# Designing a small helical binder for an N-acetyltransferase domain

How can a binder grip a surface that mixes acidic side chains with small nonpolar ones? This site on an N-acetyltransferase domain-containing protein sets glutamate and aspartate, which are costly to shield from water, beside alanine, proline and leucine.

Target: MTITARPTWTTSTSRPDHPDAVLLLREYMTEMVVRYHRRSALPGEVDAALAELPSDDLTTPSGLLLLAHHGTELAGCAGLRWQPGWAELTRVFIRSEHRGAGGGAVLLAAVEEQARAAGADRIRLDTRHDLVEARALYARHGYAEIPAYSRGPYAEHWFEKRLSGAVDVGARTR

Starting design, an 80-residue minibinder: SPRAVARAHRVLVRLLLEYGRETGEEVKILAVIAKAIETHKRYKAGEITEEEMKELFLKAMLEGMSEETARRLMREAASQ

Predicted structure:
Amino acid sequence: MTITARPTWTTSTSRPDHPDAVLLLREYMTEMVVRYHRRSALPGEVDAALAELPSDDLTTPSGLLLLAHHGTELAGCAGLRWQPGWAELTRVFIRSEHRGAGGGAVLLAAVEEQARAAGADRIRLDTRHDLVEARALYARHGYAEIPAYSRGPYAEHWFEKRLSGAVDVGARTR
Amino acid sequence: SPRAVARAHRVLVRLLLEYGRETGEEVKILAVIAKAIETHKRYKAGEITEEEMKELFLKAMLEGMSEETARRLMREAASQ
Repeated sequence: MTITARPTWTTSTSRPDHPDAVLLLREYMTEMVVRYHRRSALPGEVDAALAELPSDDLTTPSGLLLLAHHGTELAGCAGLRWQPGWAELTRVFIRSEHRGAGGGAVLLAAVEEQARAAGADRIRLDTRHDLVEARALYARHGYAEIPAYSRGPYAEHWFEKRLSGAVDVGARTR
Repeated sequence: SPRAVARAHRVLVRLLLEYGRETGEEVKILAVIAKAIETHKRYKAGEITEEEMKELFLKAMLEGMSEETARRLMREAASQ
């Protein structure tokens, strides 16, 4: 093992009600609310957004949530919702102090591995028009823009990537 | 059903947010939403029935709008 001054990125599964997940999901929603309104959030506004767009399905059996650490620091998250034949990628978030250090690519690779392992043959997501960095990240990683598949206050662009080597877990029974 | 209640609550919060923006009463309506969130938590915890929850939703909404408007939004949320 090389001792380095540069921290590494790691990912791990978390329940959405774990304190670390709750913290990151609140920071994610705060950023969405602030960008949507183009001002600081009002008291209670983030709580209202969390109630409108809950994350409690990002766990077995309906989904999955990954947390990311940059070195020892909690740095980001990404979630998957299982759909028939595909997975929805949502809640992609890196804390501002950890951006530009390769975490987005690590999170994307990790969620794609999880979706493939779960038998999804594609990943879809929506994002805002003004999240240019996120759209560029998806484009570089082989996501193509598709017609709308969802609705929501923050959904303006929709993307899809087909996953090679997907395992068909729906065909096996015990 | 608990799932139908959760969906209706989610839609009601959306409708309340829209109402606050349309009327310019965002701060007042956010206070109403905070009470609705707390009431829904009590229902999920088994502390109140669905009927009691609906009564507390209406009571909270009347702090920010007319009874006619409150009942309309609650009906719309339940129908989605």

The target presents Tyr36, Glu45, Asp47, Ala48, Ala51 and Glu52 on helices, and Leu42, Pro43, Gly44 and Pro54 on loops. Each trial is compared with the parent sequence, the best design so far. All structures and binding effects here are computed, and none has been tested experimentally.

## Trial 1: R21F/L30H

What happens with phenylalanine at position 21 in binder helix 1 and histidine at position 30 in helix 2?

Prediction: The effect is strongly negative. In the parent sequence, Arg21 grazes target Tyr36 and His37, while Leu30 rests against target Leu42 and Glu45. The variant has no reliable docking position. Polar histidine may be a poor neighbor for Leu42, but either swap could be responsible. Both are discarded.

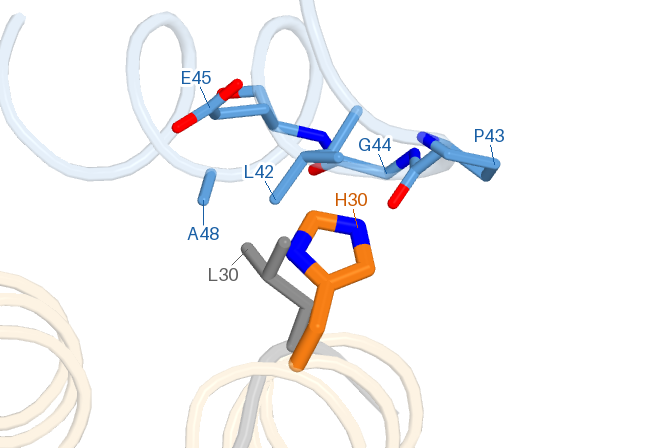
L30H, with the variant overlaid on the earlier pose, shows the old side chain in gray, the new in orange, and target Leu42, Pro43, Gly44, Glu45 and Ala48 in blue. Dashes in these pictures mark polar contacts in a single prediction; the text follows the consensus of the predictions, so the two can differ.

## Trial 2: I29M

How does flexible methionine compare with branched isoleucine in binder helix 2?

Prediction: The swap has a positive effect and joins the parent sequence. Neither residue keeps steady contact with the target, so contacts do not explain the gain. Methionine may suit the binder's own helix better.

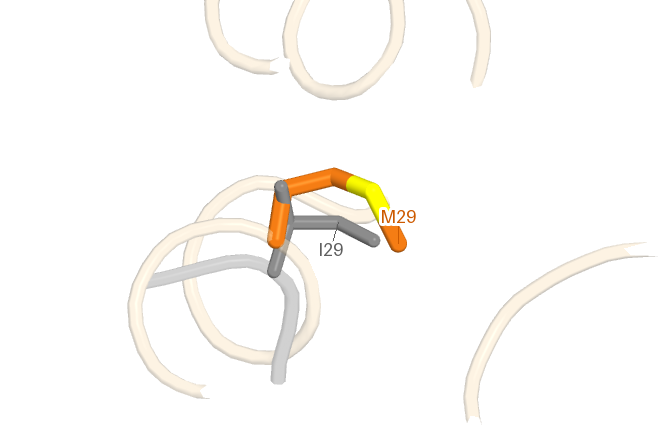
I29M is shown with no target residue close enough to draw.

## Trial 3: I37V

What follows from shortening binder Ile37, in helix 2, by one carbon?

Prediction: A large negative effect rules this swap out. Ile37 lies against target Asp47 and Ala51, whereas valine only brushes Ala51. Elsewhere, binder Arg10 loses target Glu52. Valine appears too short to span this patch.

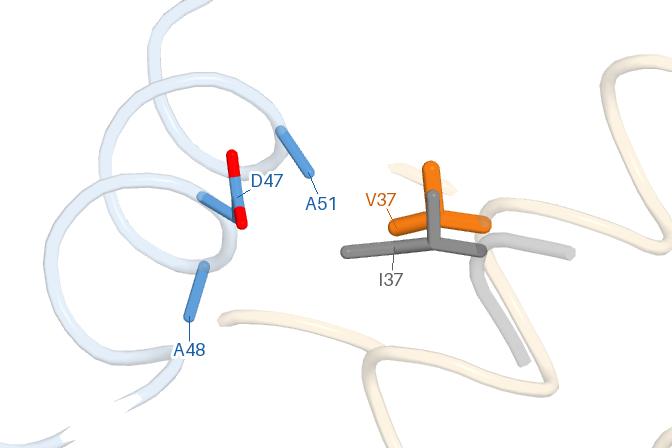
I37V is shown with target Asp47, Ala48 and Ala51.

## Trial 4: I37F

How does an aromatic ring fare at the same position?

Prediction: The effect is strongly negative, and Ile37 stays. Its packing on target Asp47 and Ala51 gives way to a complex that cannot be modeled with confidence. Phenylalanine is also hydrophobic, so its bulk or flat shape is the likelier problem.

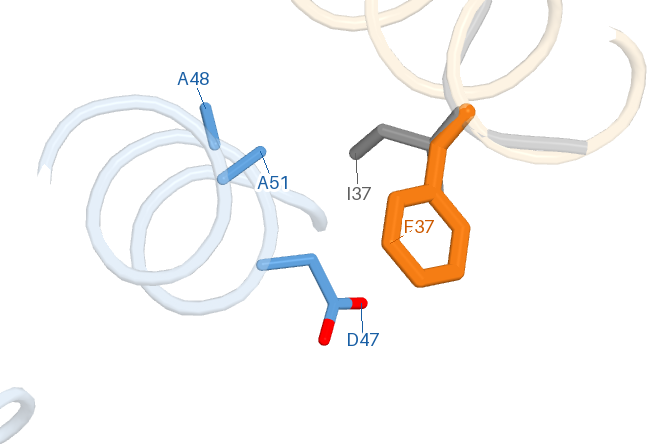
I37F is overlaid on the earlier pose beside target Asp47, Ala48 and Ala51.

## Trial 5: L58K

What does a positive charge do in place of leucine in binder helix 3?

Prediction: The effect is positive, so Lys58 joins Met29 in the parent sequence. Position 58 has no lasting target contact before or after. Long-range attraction to the acidic site is conceivable, but the contacts offer no explanation.

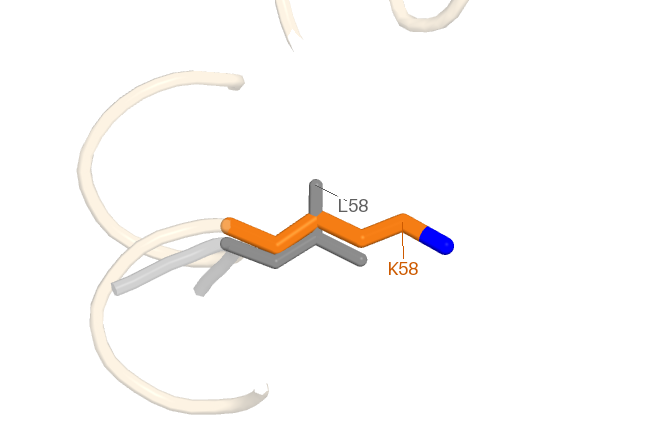
L58K is shown with no target residue within drawing range.

## Trial 6: L17I/R21S

What comes of pairing isoleucine at position 17 with serine at position 21 in binder helix 1?

Prediction: Together they have a strongly negative effect and are dropped. Leu17 packs against target Glu52 and Arg21 skims target Tyr36, but the variant finds no dependable pose. Isoleucine branches closer to the backbone, and serine gives up both reach and charge. Their contributions cannot be separated.

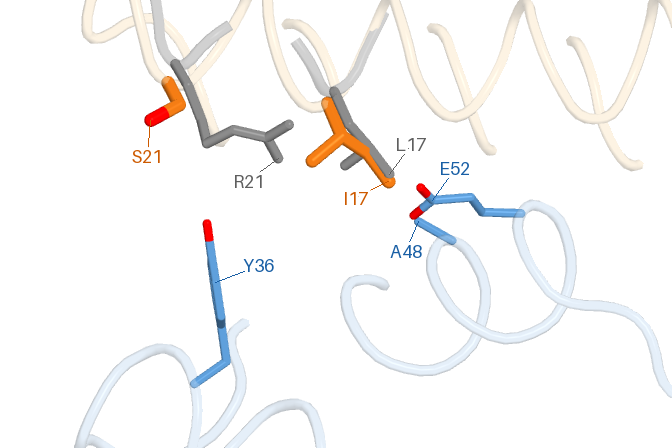
L17I/R21S is shown with target Tyr36, Ala48 and Glu52.

## Trial 7: I37S

How does small, polar serine compare with binder Ile37?

Prediction: The effect is negative by a wide margin, leaving the parent sequence unchanged. Isoleucine covers target Asp47 and Ala51; with serine, the binder's placement is uncertain. A hydroxyl could in principle hydrogen-bond to aspartate, but the lost nonpolar surface seems to matter more.

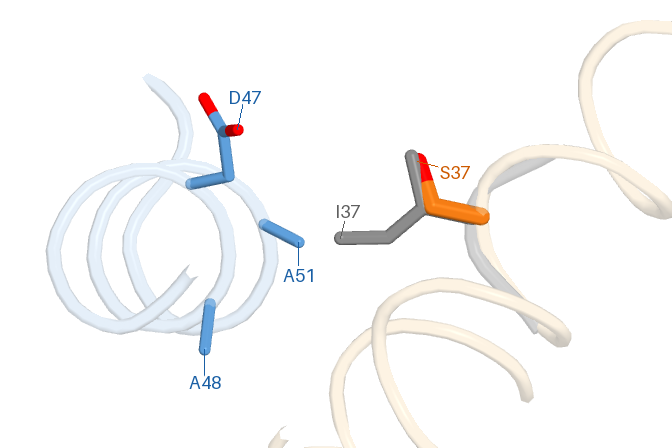
I37S is superimposed on the earlier pose with target Asp47, Ala48 and Ala51.

## Trial 8: V13L

What happens when binder Val13, in helix 1, grows by one carbon?

Prediction: The swap has a large negative effect and is set aside. Valine nestles against target Ala48, Ala51 and Glu52. Leucine keeps Ala51 and Glu52 but loses Ala48, and binder Ile37 comes away from target Asp47. Alanines allow a close approach, which the longer side chain may obstruct.

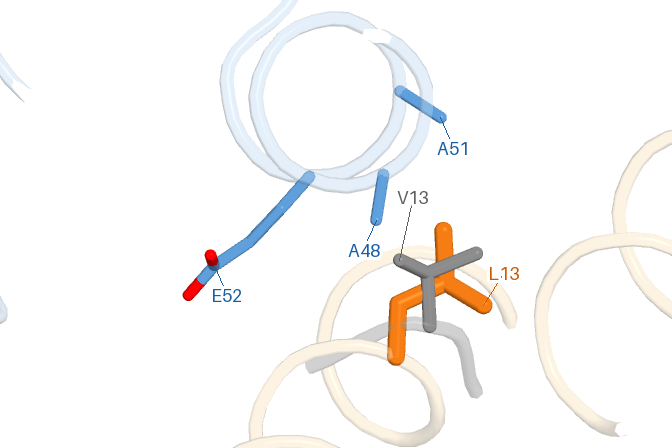
V13L is shown with target Ala48, Ala51 and Glu52.

## Trial 9: I37L

What changes when binder Ile37 becomes its isomer, leucine?

Prediction: The effect is negative, though milder than for the earlier swaps here, and isoleucine remains. Both residues contact target Asp47 and Ala51, so the contacts alone do not explain the decline. Matching size probably preserves the pose, while different branching fits less snugly.

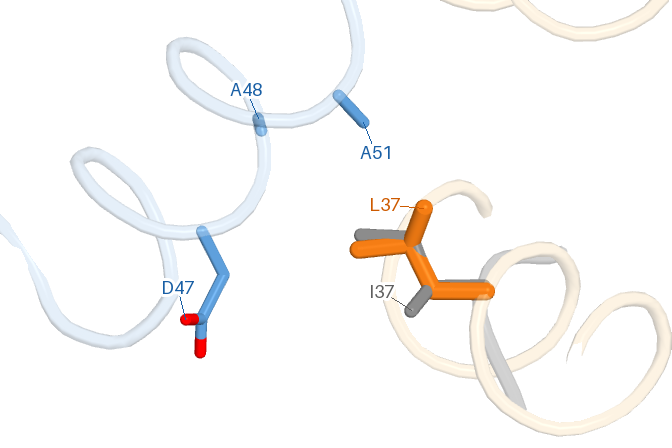
I37L is shown with target Asp47, Ala48 and Ala51.

## Trial 10: R10Y

How does tyrosine perform in place of arginine in binder helix 1?

Prediction: The effect is sharply negative, so Arg10 stays. In the parent sequence it leans on target Pro54, while the tyrosine variant has no convincing pose. Aromatic rings often pack well on proline, but arginine's flexibility and positive charge near target Glu52 may count for more.

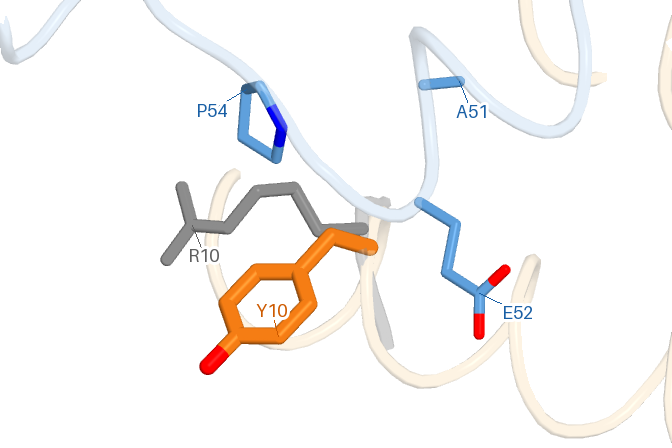
R10Y is shown with target Ala51, Glu52 and Pro54.

## Trial 11: L30Q

What is the effect of an amide side chain at binder position 30?

Prediction: It is strongly negative, and the swap is rejected. Leu30 sits against target Leu42 and Glu45, but with glutamine no reliable arrangement emerges. This single swap suggests that the position needs nonpolar surface to meet Leu42 and the carbon stem of Glu45.

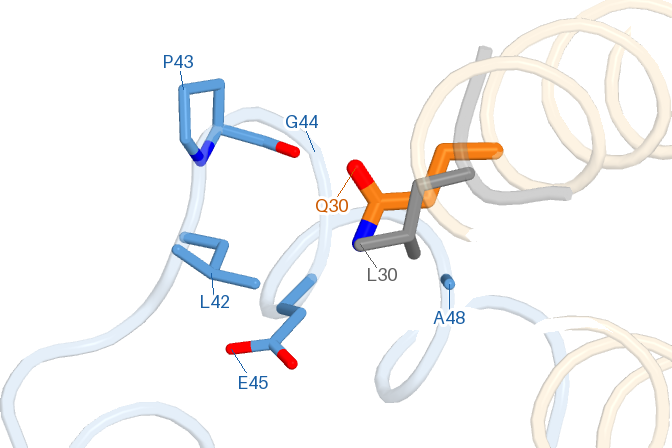
L30Q is shown with target Leu42, Pro43, Gly44, Glu45 and Ala48.

## Trial 12: L30I

How does isoleucine compare with leucine at that position?

Prediction: Here the effect is negative, though less so than with glutamine, and Leu30 is kept. Isoleucine retains target Leu42 and Glu45 and adds Gly44, but binder Val13 loses target Ala48. The altered branching may shift the binder, so that a local gain costs packing elsewhere.

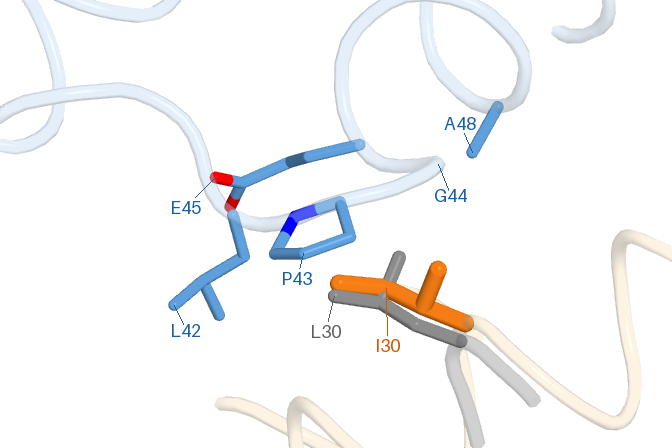
L30I is shown with target Leu42, Pro43, Gly44, Glu45 and Ala48.

## Trial 13: P2A/H9F

What do alanine at position 2 and phenylalanine at position 9 do in binder helix 1?

Prediction: Their combined effect is positive, and both enter the parent sequence. Position 2 has no steady target contact either way, and Phe9 only grazes target Ala51, as His9 does. A change within the helix or a less polar interface rim could help, but the contacts do not say, and neither swap can be credited alone.

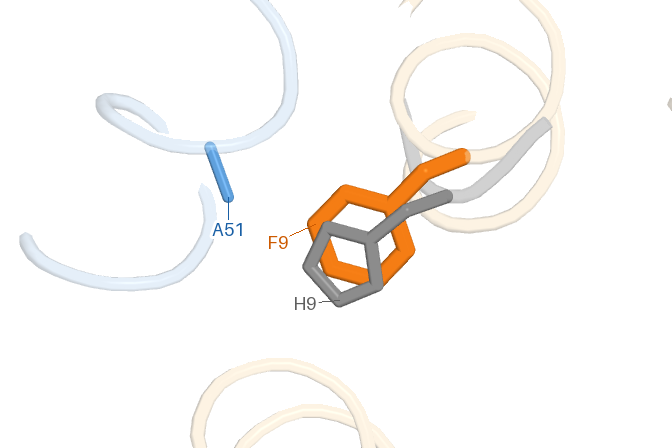
H9F is shown with target Ala51.

## Trial 14: L30E/I37M

What follows from placing glutamate at position 30 and methionine at position 37 in binder helix 2?

Prediction: The pair has a strongly negative effect and is discarded. The parent sequence sets Leu30 on target Leu42 and Glu45, and Ile37 on target Asp47 and Ala51; the variant cannot be placed confidently. Glu30 may repel Glu45, and methionine lacks isoleucine's branched shape. Either or both could be responsible.

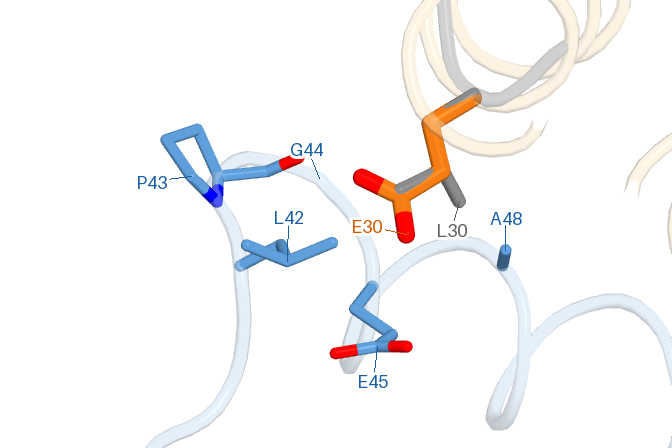
L30E is overlaid on the earlier pose with target Leu42, Pro43, Gly44, Glu45 and Ala48.

## Trial 15: A78R

What does arginine do in place of alanine in binder helix 4?

Prediction: The effect is essentially neutral, so Ala78 stays. Neither residue holds a contact with the target. Unlike L58K, this added charge brings no predicted gain, suggesting that extra positive charge is not enough by itself.

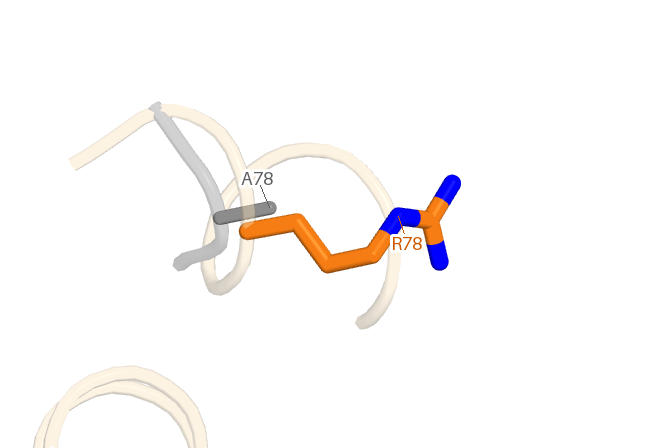
A78R is shown with no target residue near enough to draw.

## What this target wants from a binder

The best design carries P2A/H9F/I29M/L58K. It is predicted to be far better than the starting design, and its interface is modeled with confidence.

Final design: SARAVARAFRVLVRLLLEYGRETGEEVKMLAVIAKAIETHKRYKAGEITEEEMKELFKKAMLEGMSEETARRLMREAASQ

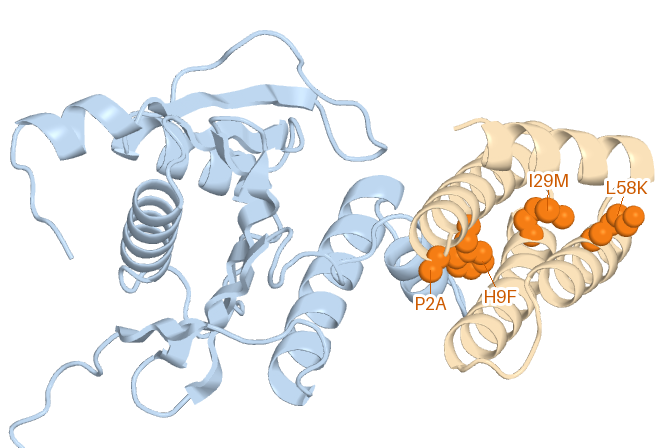
The whole final complex shows the target in pale blue, the binder in pale orange, and side chains that differ from the start as orange spheres.

The predictions favor keeping the original contact residues, since every gain comes from the rim or from positions without steady target contact. In binder helix 1, they favor compact Val13 against target Ala48, Ala51 and Glu52, and long, positively charged Arg10 against Glu52 and Pro54. Binder Arg14 and Leu17 also meet Glu52, though Arg14 is never varied and Leu17 changes only in a pair.

In helix 2, they favor branched, nonpolar side chains: Leu30 on target Leu42 and Glu45, and Ile37 on target Asp47 and Ala51. The untested Ile33 covers target Ala48.

The predictions argue against tyrosine at binder position 10, extra length at 13, polar groups at 30, and smaller, polar or aromatic residues at 37. Despite its acidity, this site appears to want closely fitted hydrocarbon, and even exchanging leucine and isoleucine at 30 or 37 carries a predicted cost.